A tryptophan on a helix of gluconokinase, the target here, offers its broad ring to both helices of a 67-residue minibinder. Around it lies a largely helical surface of mixed nonpolar and charged residues. All structures and binding outcomes below are computational estimates, and none has been measured.

Target sequence: MPHKISARRPSLDSLSGPTASGKTSIAKYLAETLDLKFVEGDDFHPKSNVEKMSHGEPLTDEDRWDWLQALWEHASLHPKGPGTEHHAITCSALKRQYRDILRESSEHAGDLRVHFLLLDAPEELLRERAAARQGHFAGPALVHTQFEIIERPENDEDDVLTVNVDQSVDDVHREALEKVEELLAKDPE

Starting binder sequence: SERERIIREKQEKLERLQRHYSGLKRDVKENPDQMSPAEREAAIEMLSIMKFFQVRIERRILELEAQ

In silico complex, binder last:
């Protein structure tokens, strides 16, 4: 049996990081290990997006917008989950302003606790990973611009922990789990 | 009452969140040349998360009104 989290306030683990940092793999690992809900985003693509992807056609920003809206609307309409209301999700809370908006919103959404994991690696490593992806046009240039907009956690952001993704997959997963457990231990009951 | 005060606070936060959402959505859809690709991707993801919280705050307000 996976280890169950003690009864706690509902929480959301926000995994942020540049392209090729492994956000989805880590989110799936956390969901399986902590018995929390992972929302598989590809299930929520509109039919037109599925058709584009089946032909190798890139999605536009508008296509991504519709997809993300459907994904998040589904997550909000199905709050029931086995055991706990604990979600793992990928997001781009890379800027301090975005993290602040999430913090304020979660307080009023029924005492939902938001935790931030920032996936960290040297830019060159992620540029190399992005360049090596088969059939993928997200190039090293996108990684570079993502590093330009990242605002690393400030001293008063003790709810933001970093995970070094320049490790083996198993070590990255272990560190991510340790960091989530550290954040959960800080939550008041 | 304390419950009425809490409801008003949540309504005010919901309105602020909705204004943030509307402004950012306008920037993404109407001013795409003013954002780098990375900024636009982050904004689109943030819009979806803002929508998630709008729905949850609305739900919480309804629950409190039903008490």
């Amino acid at each position: 049996m996976p280890h169950k989290i003690s009864a706690r306030r509902p929480s959301l683990d926000s995994l942020s990081g540049p392209t090729a940092s492994g956000k989805t793999s880590i989110a799936k690992y956390l969901a399986e290990t902590l018995d929390l809900k992972f929302v598989e985003g590809d299930d929520f693509h509109p039919k037109s997006n599925v058709e584009k992807m089946s032909h190798g056609e890139p999605l536009t920003d508008e296509d991504r917008w519709d997809w993300l809206q459907a994904l998040w609307e589904h997550a909000s309409l199905h709050p029931k989950g086995p055991g706990t209301e604990h979600h793992a999700i990928t997001c781009s809370a890379l800027k301090r302003q975005y993290r602040d908006i999430l913090r304020e919103s979660s307080e009023h959404a029924g005492d939902l606790r938001v935790h931030f994991l920032l996936l960290d690696a040297p830019e060159e490593l992620l540029r190399e990973r992005a360049a090596a992806r088969q059939g993928h046009f997200a190039g090293p240039a996108l990684v570079h611009t993502q590093f330009e907009i990242i605002e690393r956690p400030e001293n008063d952001e003790d709810d933001v922990l970093t995970v070094n993704v320049d490790q083996s997959v198993d070590d990255v997963h272990r560190e991510a789990l340790e960091k989530v457990e550290e954040l959960l231990a800080k939550d008041p009951e | 009452s304390e419950r009425e005060r809490i409801i008003r606070e949540k309504q005010e936060k919901l309105e602020r969140l909705q204004r943030h959402y509307s402004g950012l959505k306008r920037d993404v859809k109407e001013n795409p040349d003013q954002m780098s690709p990375a900024e636009r991707e982050a904004a689109i993801e943030m819009l979806s998360i803002m929508k998630f919280f709008q729905v949850r705050i609305e739900r919480r307000i309804l629950e409190l009104e039903a008490q």

Every edit is made in the binder. Each mutant is built from and compared with the reference, the best design so far, which at first is the starting binder.

Problem: Binder Lys13 lies against target Glu104 and His108, forming a salt bridge with the glutamate. What follows from changing lysine 13 to phenylalanine?

Solution: The mutant is expected to be a much stronger binder and becomes the reference. Phe13 gives up the salt bridge but touches target Glu104, Ser105 and His108, while binder Arg56 pairs with target Asp111. The ring probably covers this helix surface better than a flexible, charged chain.

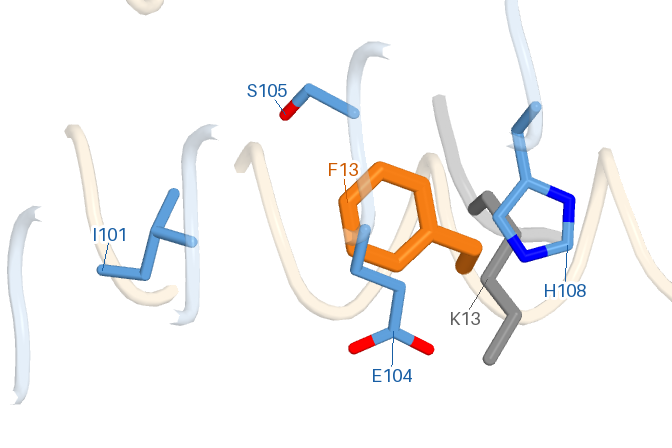
Lysine 13 to phenylalanine, with the old side chain gray, the new one orange, and target Ile101, Glu104, Ser105 and His108 blue. Only one of the repeated predictions is pictured each time, with dashes for its possible hydrogen bonds; only those that persist from model to model count as bonds in the text.

Problem: With Phe13 resting on target Glu104, Ser105 and His108, how does phenylalanine 13 to tryptophan fare?

Solution: Predicted binding is about the same, so Phe13 stays. Tryptophan also reaches target Ile101 and hydrogen-bonds to Ser105, but the smaller ring apparently supplies what this patch needs.

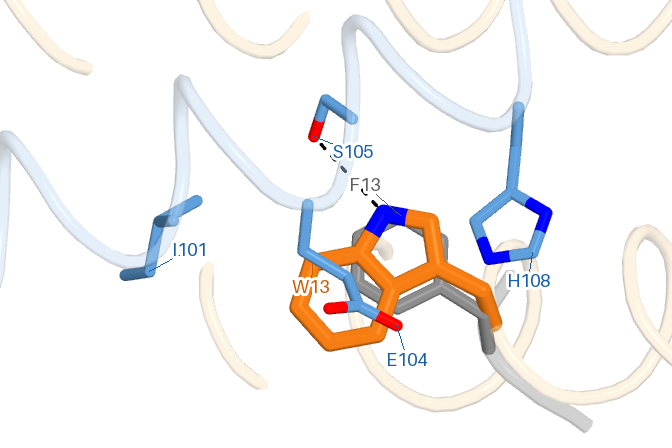
Phenylalanine 13 to tryptophan, beside target Ile101, Glu104, Ser105 and His108.

Problem: Binder Ile49 touches target Cys91 and Leu102, while Phe13 covers Glu104, Ser105 and His108. What if phenylalanine 13 to lysine is combined with isoleucine 49 to valine?

Solution: A much weaker binder is expected, and neither edit is kept. Lys13 regains its salt bridge but leaves target Ser105, and Val49 meets Trp72 and Leu102. Given the first mutant, losing the ring could explain the drop, so valine's own effect is unknown.

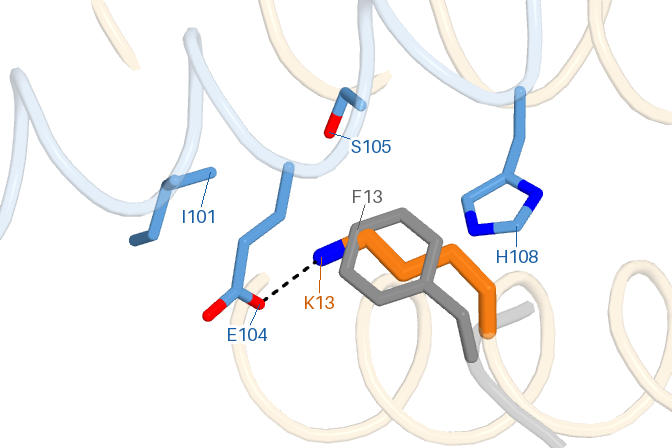
Phenylalanine 13 to lysine, near target Ile101, Glu104, Ser105 and His108.

Problem: In the binder's second helix, Leu47 leans on target Trp65, and Ser48 grazes Leu68 and Trp72. What comes of leucine 47 to alanine with serine 48 to glycine?

Solution: This mutant is expected to be a stronger binder, and both edits enter the reference. Ala47 still touches target Trp65, Gly48 skims Leu68, Gln69 and Trp72, and binder Tyr21 gains a hydrogen bond to target Gln69. Smaller side chains may let the helices settle together, though neither edit can be credited alone.

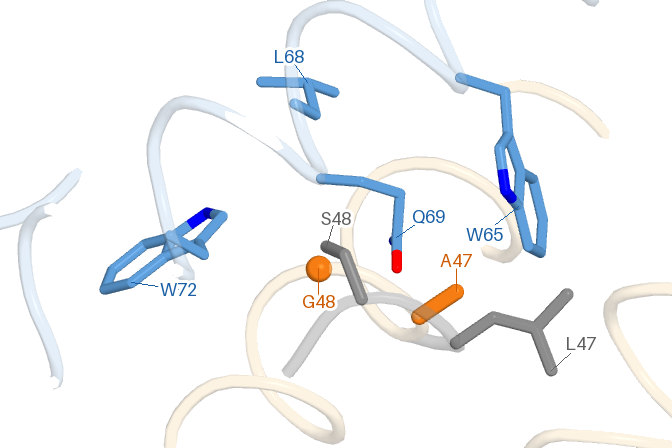
Leucine 47 to alanine and serine 48 to glycine, facing target Trp65, Leu68, Gln69 and Trp72.

Problem: Binder Ala38 nestles against target Thr145, Gln146 and Ile149, its backbone hydrogen-bonded to Thr145. Binder Arg59 hydrogen-bonds to the backbone of target Ser76. What is the effect of alanine 38 to histidine plus arginine 59 to asparagine?

Solution: The pair is expected to give a weaker binder and is dropped. His38 trades target Thr145 for Leu94, and Asn59 makes no lasting contact. Crowding at position 38, the shorter reach at 59, or both could be responsible.

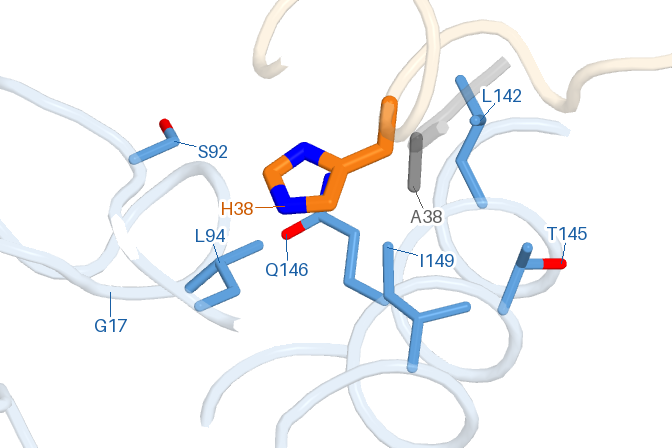
Alanine 38 to histidine, among target Leu94, Thr145, Gln146 and Ile149.

Problem: Binder Tyr21, in the first helix, touches target Trp65 and hydrogen-bonds to Gln69. How does tyrosine 21 to leucine compare?

Solution: Expected binding hardly moves, and the reference stands. Leu21 keeps only target Trp65, while the backbone of binder Ala47 takes up a hydrogen bond to Gln69, perhaps compensating.

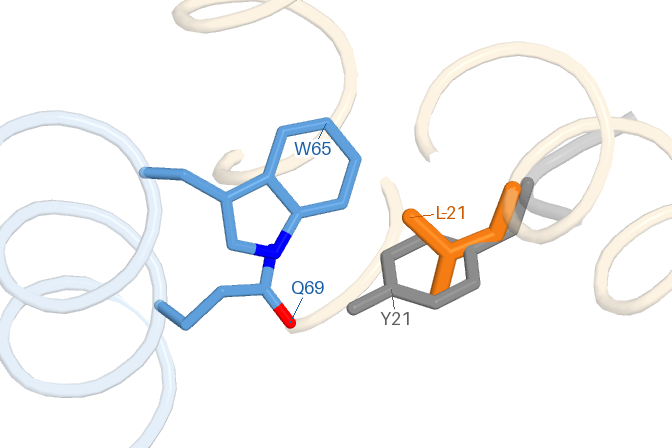
Tyrosine 21 to leucine, next to target Trp65 and Gln69.

Problem: Binder Val55 sits against target Ser76. What does valine 55 to serine do?

Solution: A comparable binder is predicted, so valine remains. Ser55 only brushes target Ser76, suggesting that this small contact contributes little.

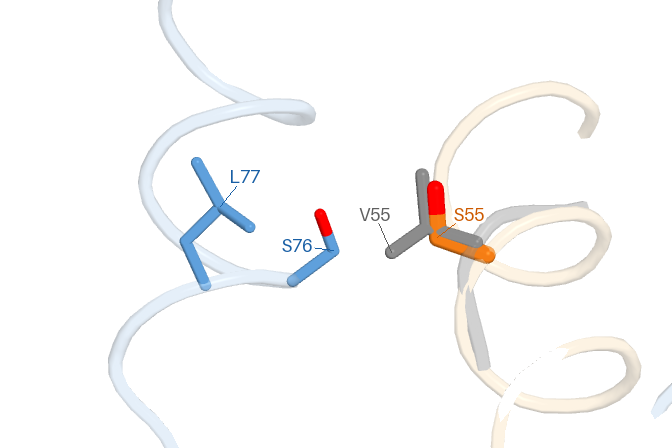
Valine 55 to serine, opposite target Ser76 and Leu77.

Problem: Binder Ile57 contacts target Ser105, His108 and Ala109. Does isoleucine 57 to methionine alter the prediction?

Solution: The mutant is expected to bind about as well and is set aside. Met57 touches only target His108, but binder Lys51 gains contact with target Gln69 and Glu73, which may balance the loss.

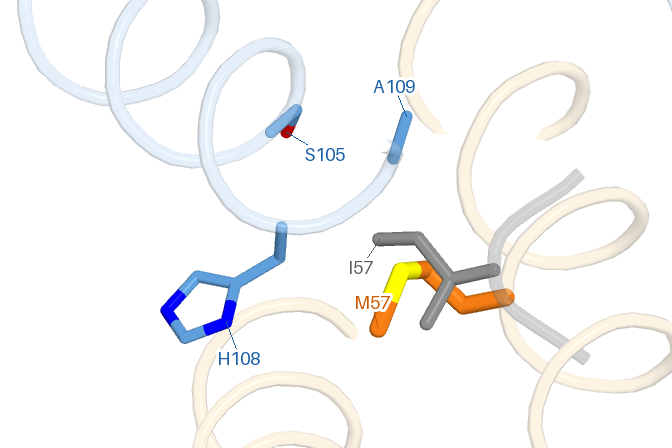
Isoleucine 57 to methionine, alongside target Ser105, His108 and Ala109.

Problem: Binder Lys29 forms a salt bridge with target Glu62 and touches Trp65, and binder Arg56 does likewise with Asp111 and Leu112. What results from lysine 29 to isoleucine with arginine 56 to histidine?

Solution: Predicted strength stays level, and neither edit carries forward. Ile29 rests on target Glu62, while His56 touches Gly83 and hydrogen-bonds to Asp111. The lost salt bridges may be worth little, or be offset by a new one between binder Glu39 and target Lys95.

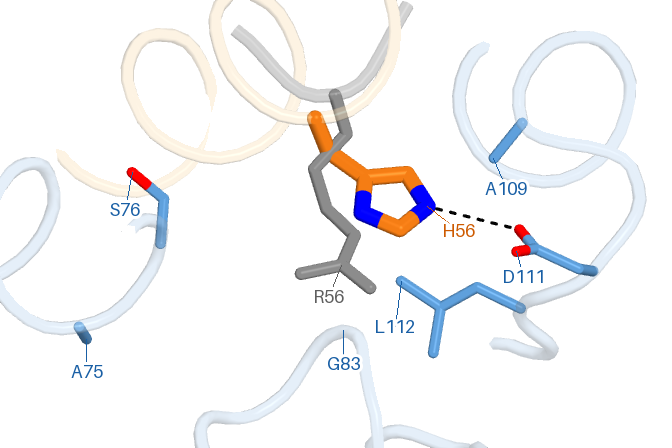
Arginine 56 to histidine, near target Gly83, Asp111 and Leu112.

Problem: Binder Lys10 lies along target His108 and hydrogen-bonds to its backbone. What about lysine 10 to leucine?

Solution: No real change in binding is expected, and Lys10 is retained. Leucine keeps the contact with target His108 without the hydrogen bond, which therefore seems dispensable.

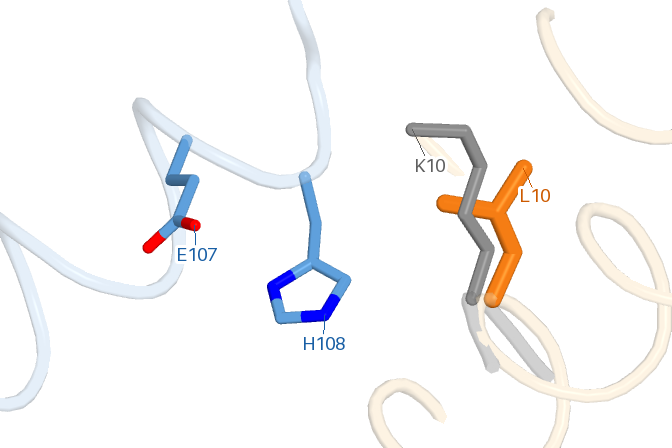
Lysine 10 to leucine, beside target Glu107 and His108.

Problem: Binder Glu41 hydrogen-bonds to target Gln146. Where does glutamate 41 to tyrosine leave the design?

Solution: It is expected to bind much like the reference, which is unchanged. Tyr41 lies against target Arg64 and Leu142 instead, plausibly exchanging a polar contact for packing of similar value.

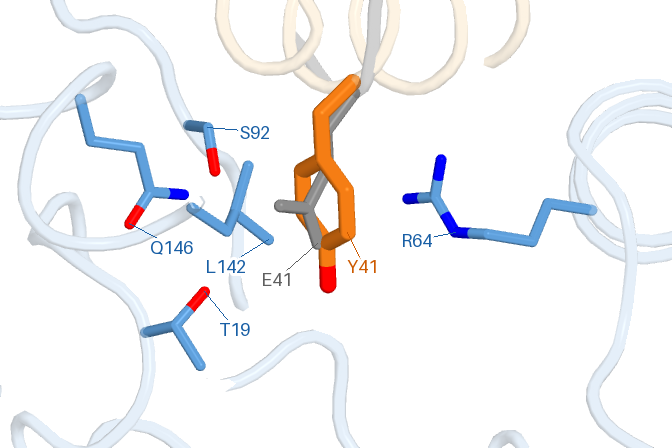
Glutamate 41 to tyrosine, with target Arg64, Leu142 and Gln146.

Problem: Binder Ala38 fits against target Thr145, Gln146 and Ile149. How does alanine 38 to serine turn out?

Solution: The two are predicted to bind similarly, and alanine stays. Ser38 loses target Ile149 but hydrogen-bonds to Thr145 and the backbone of Gln146. A small side chain seems to fit here whether polar or not.

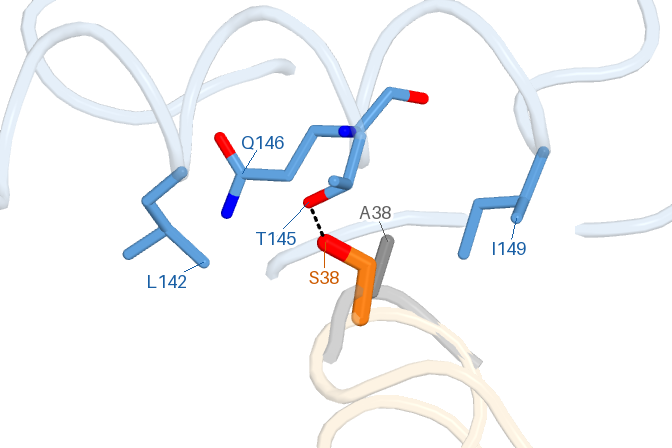
Alanine 38 to serine, facing target Leu142, Thr145, Gln146 and Ile149.

Problem: Binder Tyr21 engages target Trp65 and Gln69, while Arg56 pairs with target Asp111 and touches Leu112. What happens with tyrosine 21 to arginine and arginine 56 to leucine together?

Solution: Modelled binding is about even, so the reference holds. Arg21 hydrogen-bonds to target Gln69 but leaves Trp65, and Leu56 settles on Ser76 and Ala109. Both positions appear tolerant, although opposing effects could cancel.

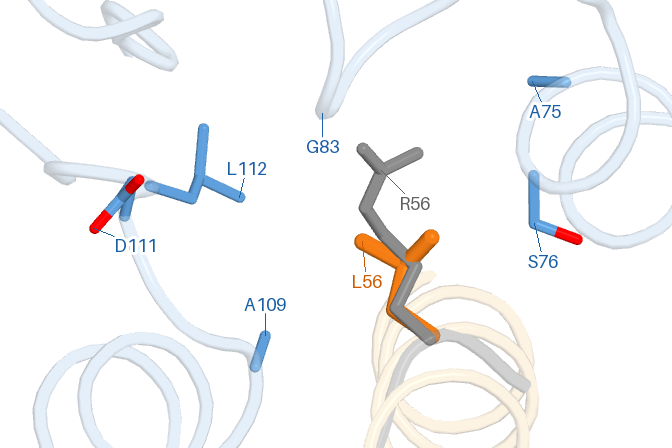
Arginine 56 to leucine, among target Ser76, Ala109, Asp111 and Leu112.

Problem: Gln11 and Ser22, in the binder's first helix, make no persistent contact with the target. What do glutamine 11 to lysine and serine 22 to alanine bring?

Solution: An equivalent binder is expected, and the edits are left behind. Neither new residue engages the target, which is the likely reason.

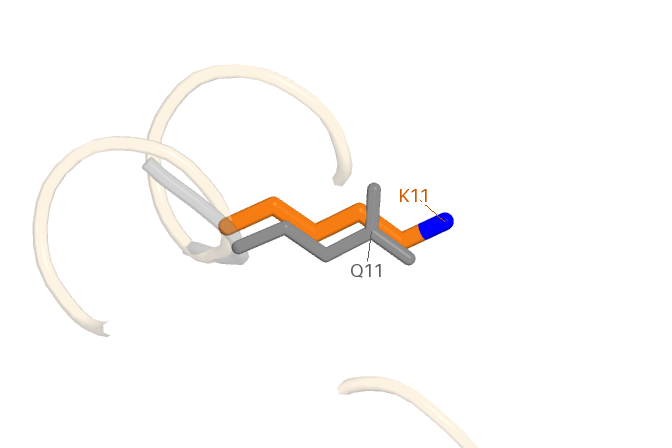
Glutamine 11 to lysine, with no target residue near enough to be drawn.

Problem: Binder Leu24, also in the first helix, makes only glancing contact with target Trp65 and Tyr98. How does leucine 24 to tyrosine fare?

Solution: The result is expected to be a stronger binder and becomes the reference. Tyr24 lightly touches target Trp65, Gln97, Tyr98 and Ile101, and binder Pro37 gains contact with target Leu142. The ring may partly fill a gap between target helices, but such faint contacts do not fully explain the gain.

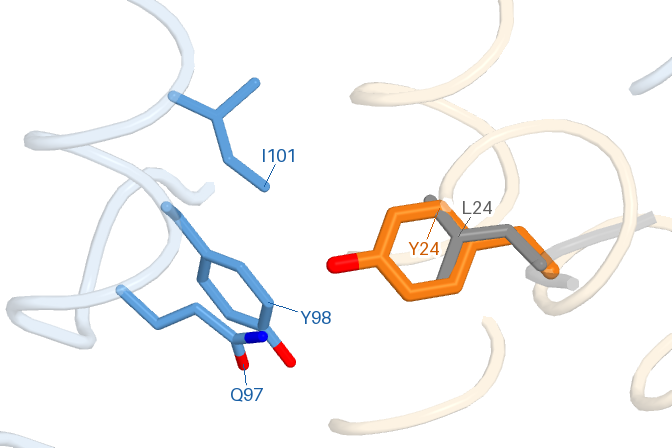
Leucine 24 to tyrosine, near target Gln97, Tyr98 and Ile101.

Problem: Binder Ala42, in the second helix, abuts target Tyr98. What follows from alanine 42 to isoleucine?

Solution: This mutant is expected to be a weaker binder, so Ala42 remains. Ile42 reaches target Ser92 and Ile149 as well as Tyr98, but its branched side chain probably crowds a space suited to a methyl group.

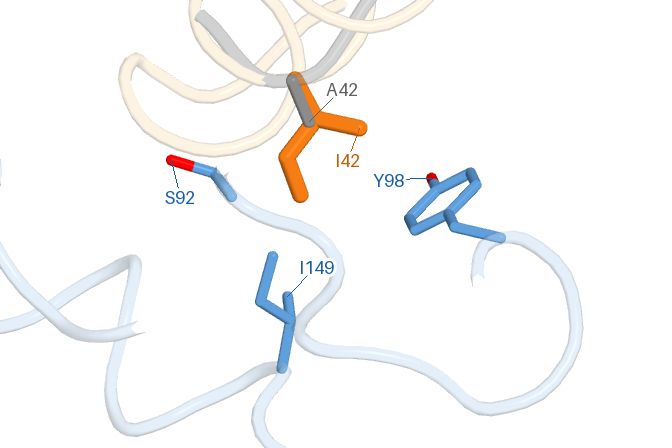
Alanine 42 to isoleucine, amid target Ser92, Tyr98 and Ile149.

The best design overall combines lysine 13 to phenylalanine, leucine 24 to tyrosine, leucine 47 to alanine and serine 48 to glycine. It is expected to be a much stronger binder than the start, and its interface is predicted with confidence.

Final binder sequence: SERERIIREKQEFLERLQRHYSGYKRDVKENPDQMSPAEREAAIEMAGIMKFFQVRIERRILELEAQ

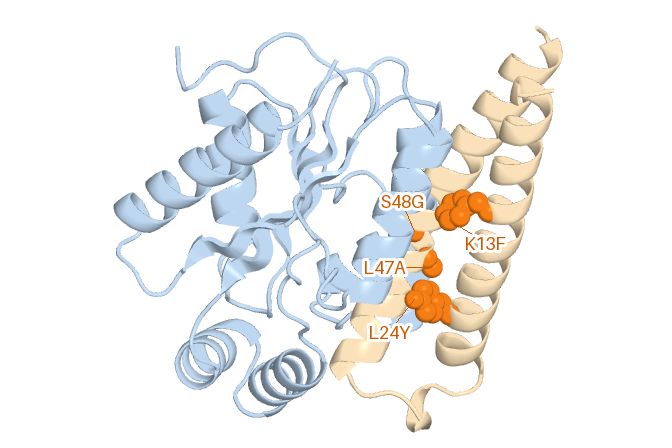
The whole final complex, with the target pale blue, the binder pale orange, and side chains that differ from the start as orange spheres.

Against this target, the predictions most clearly favor an aromatic ring at binder position 13, over target Glu104, Ser105 and His108. They also favor tyrosine at 24, the small pair Ala47 and Gly48 facing the helix that bears target Trp65, and alanine at 42. Either alanine or serine serves at 38.

In the modelled core, binder Met46, Ile49, Phe52 and Phe53 cover a nonpolar surface that includes target Trp72, Tyr98, Ile101, Leu102 and Leu112, while binder Glu45 hydrogen-bonds to target Ser92. None of these binder residues is edited alone, so their importance is inferred from contacts. Binder positions 10, 21, 29, 41, 55, 56 and 57 accept the replacements tried, some only tested in pairs. The predictions argue against lysine at 13, a bulky branched residue at 42, and histidine at 38 combined with asparagine at 59.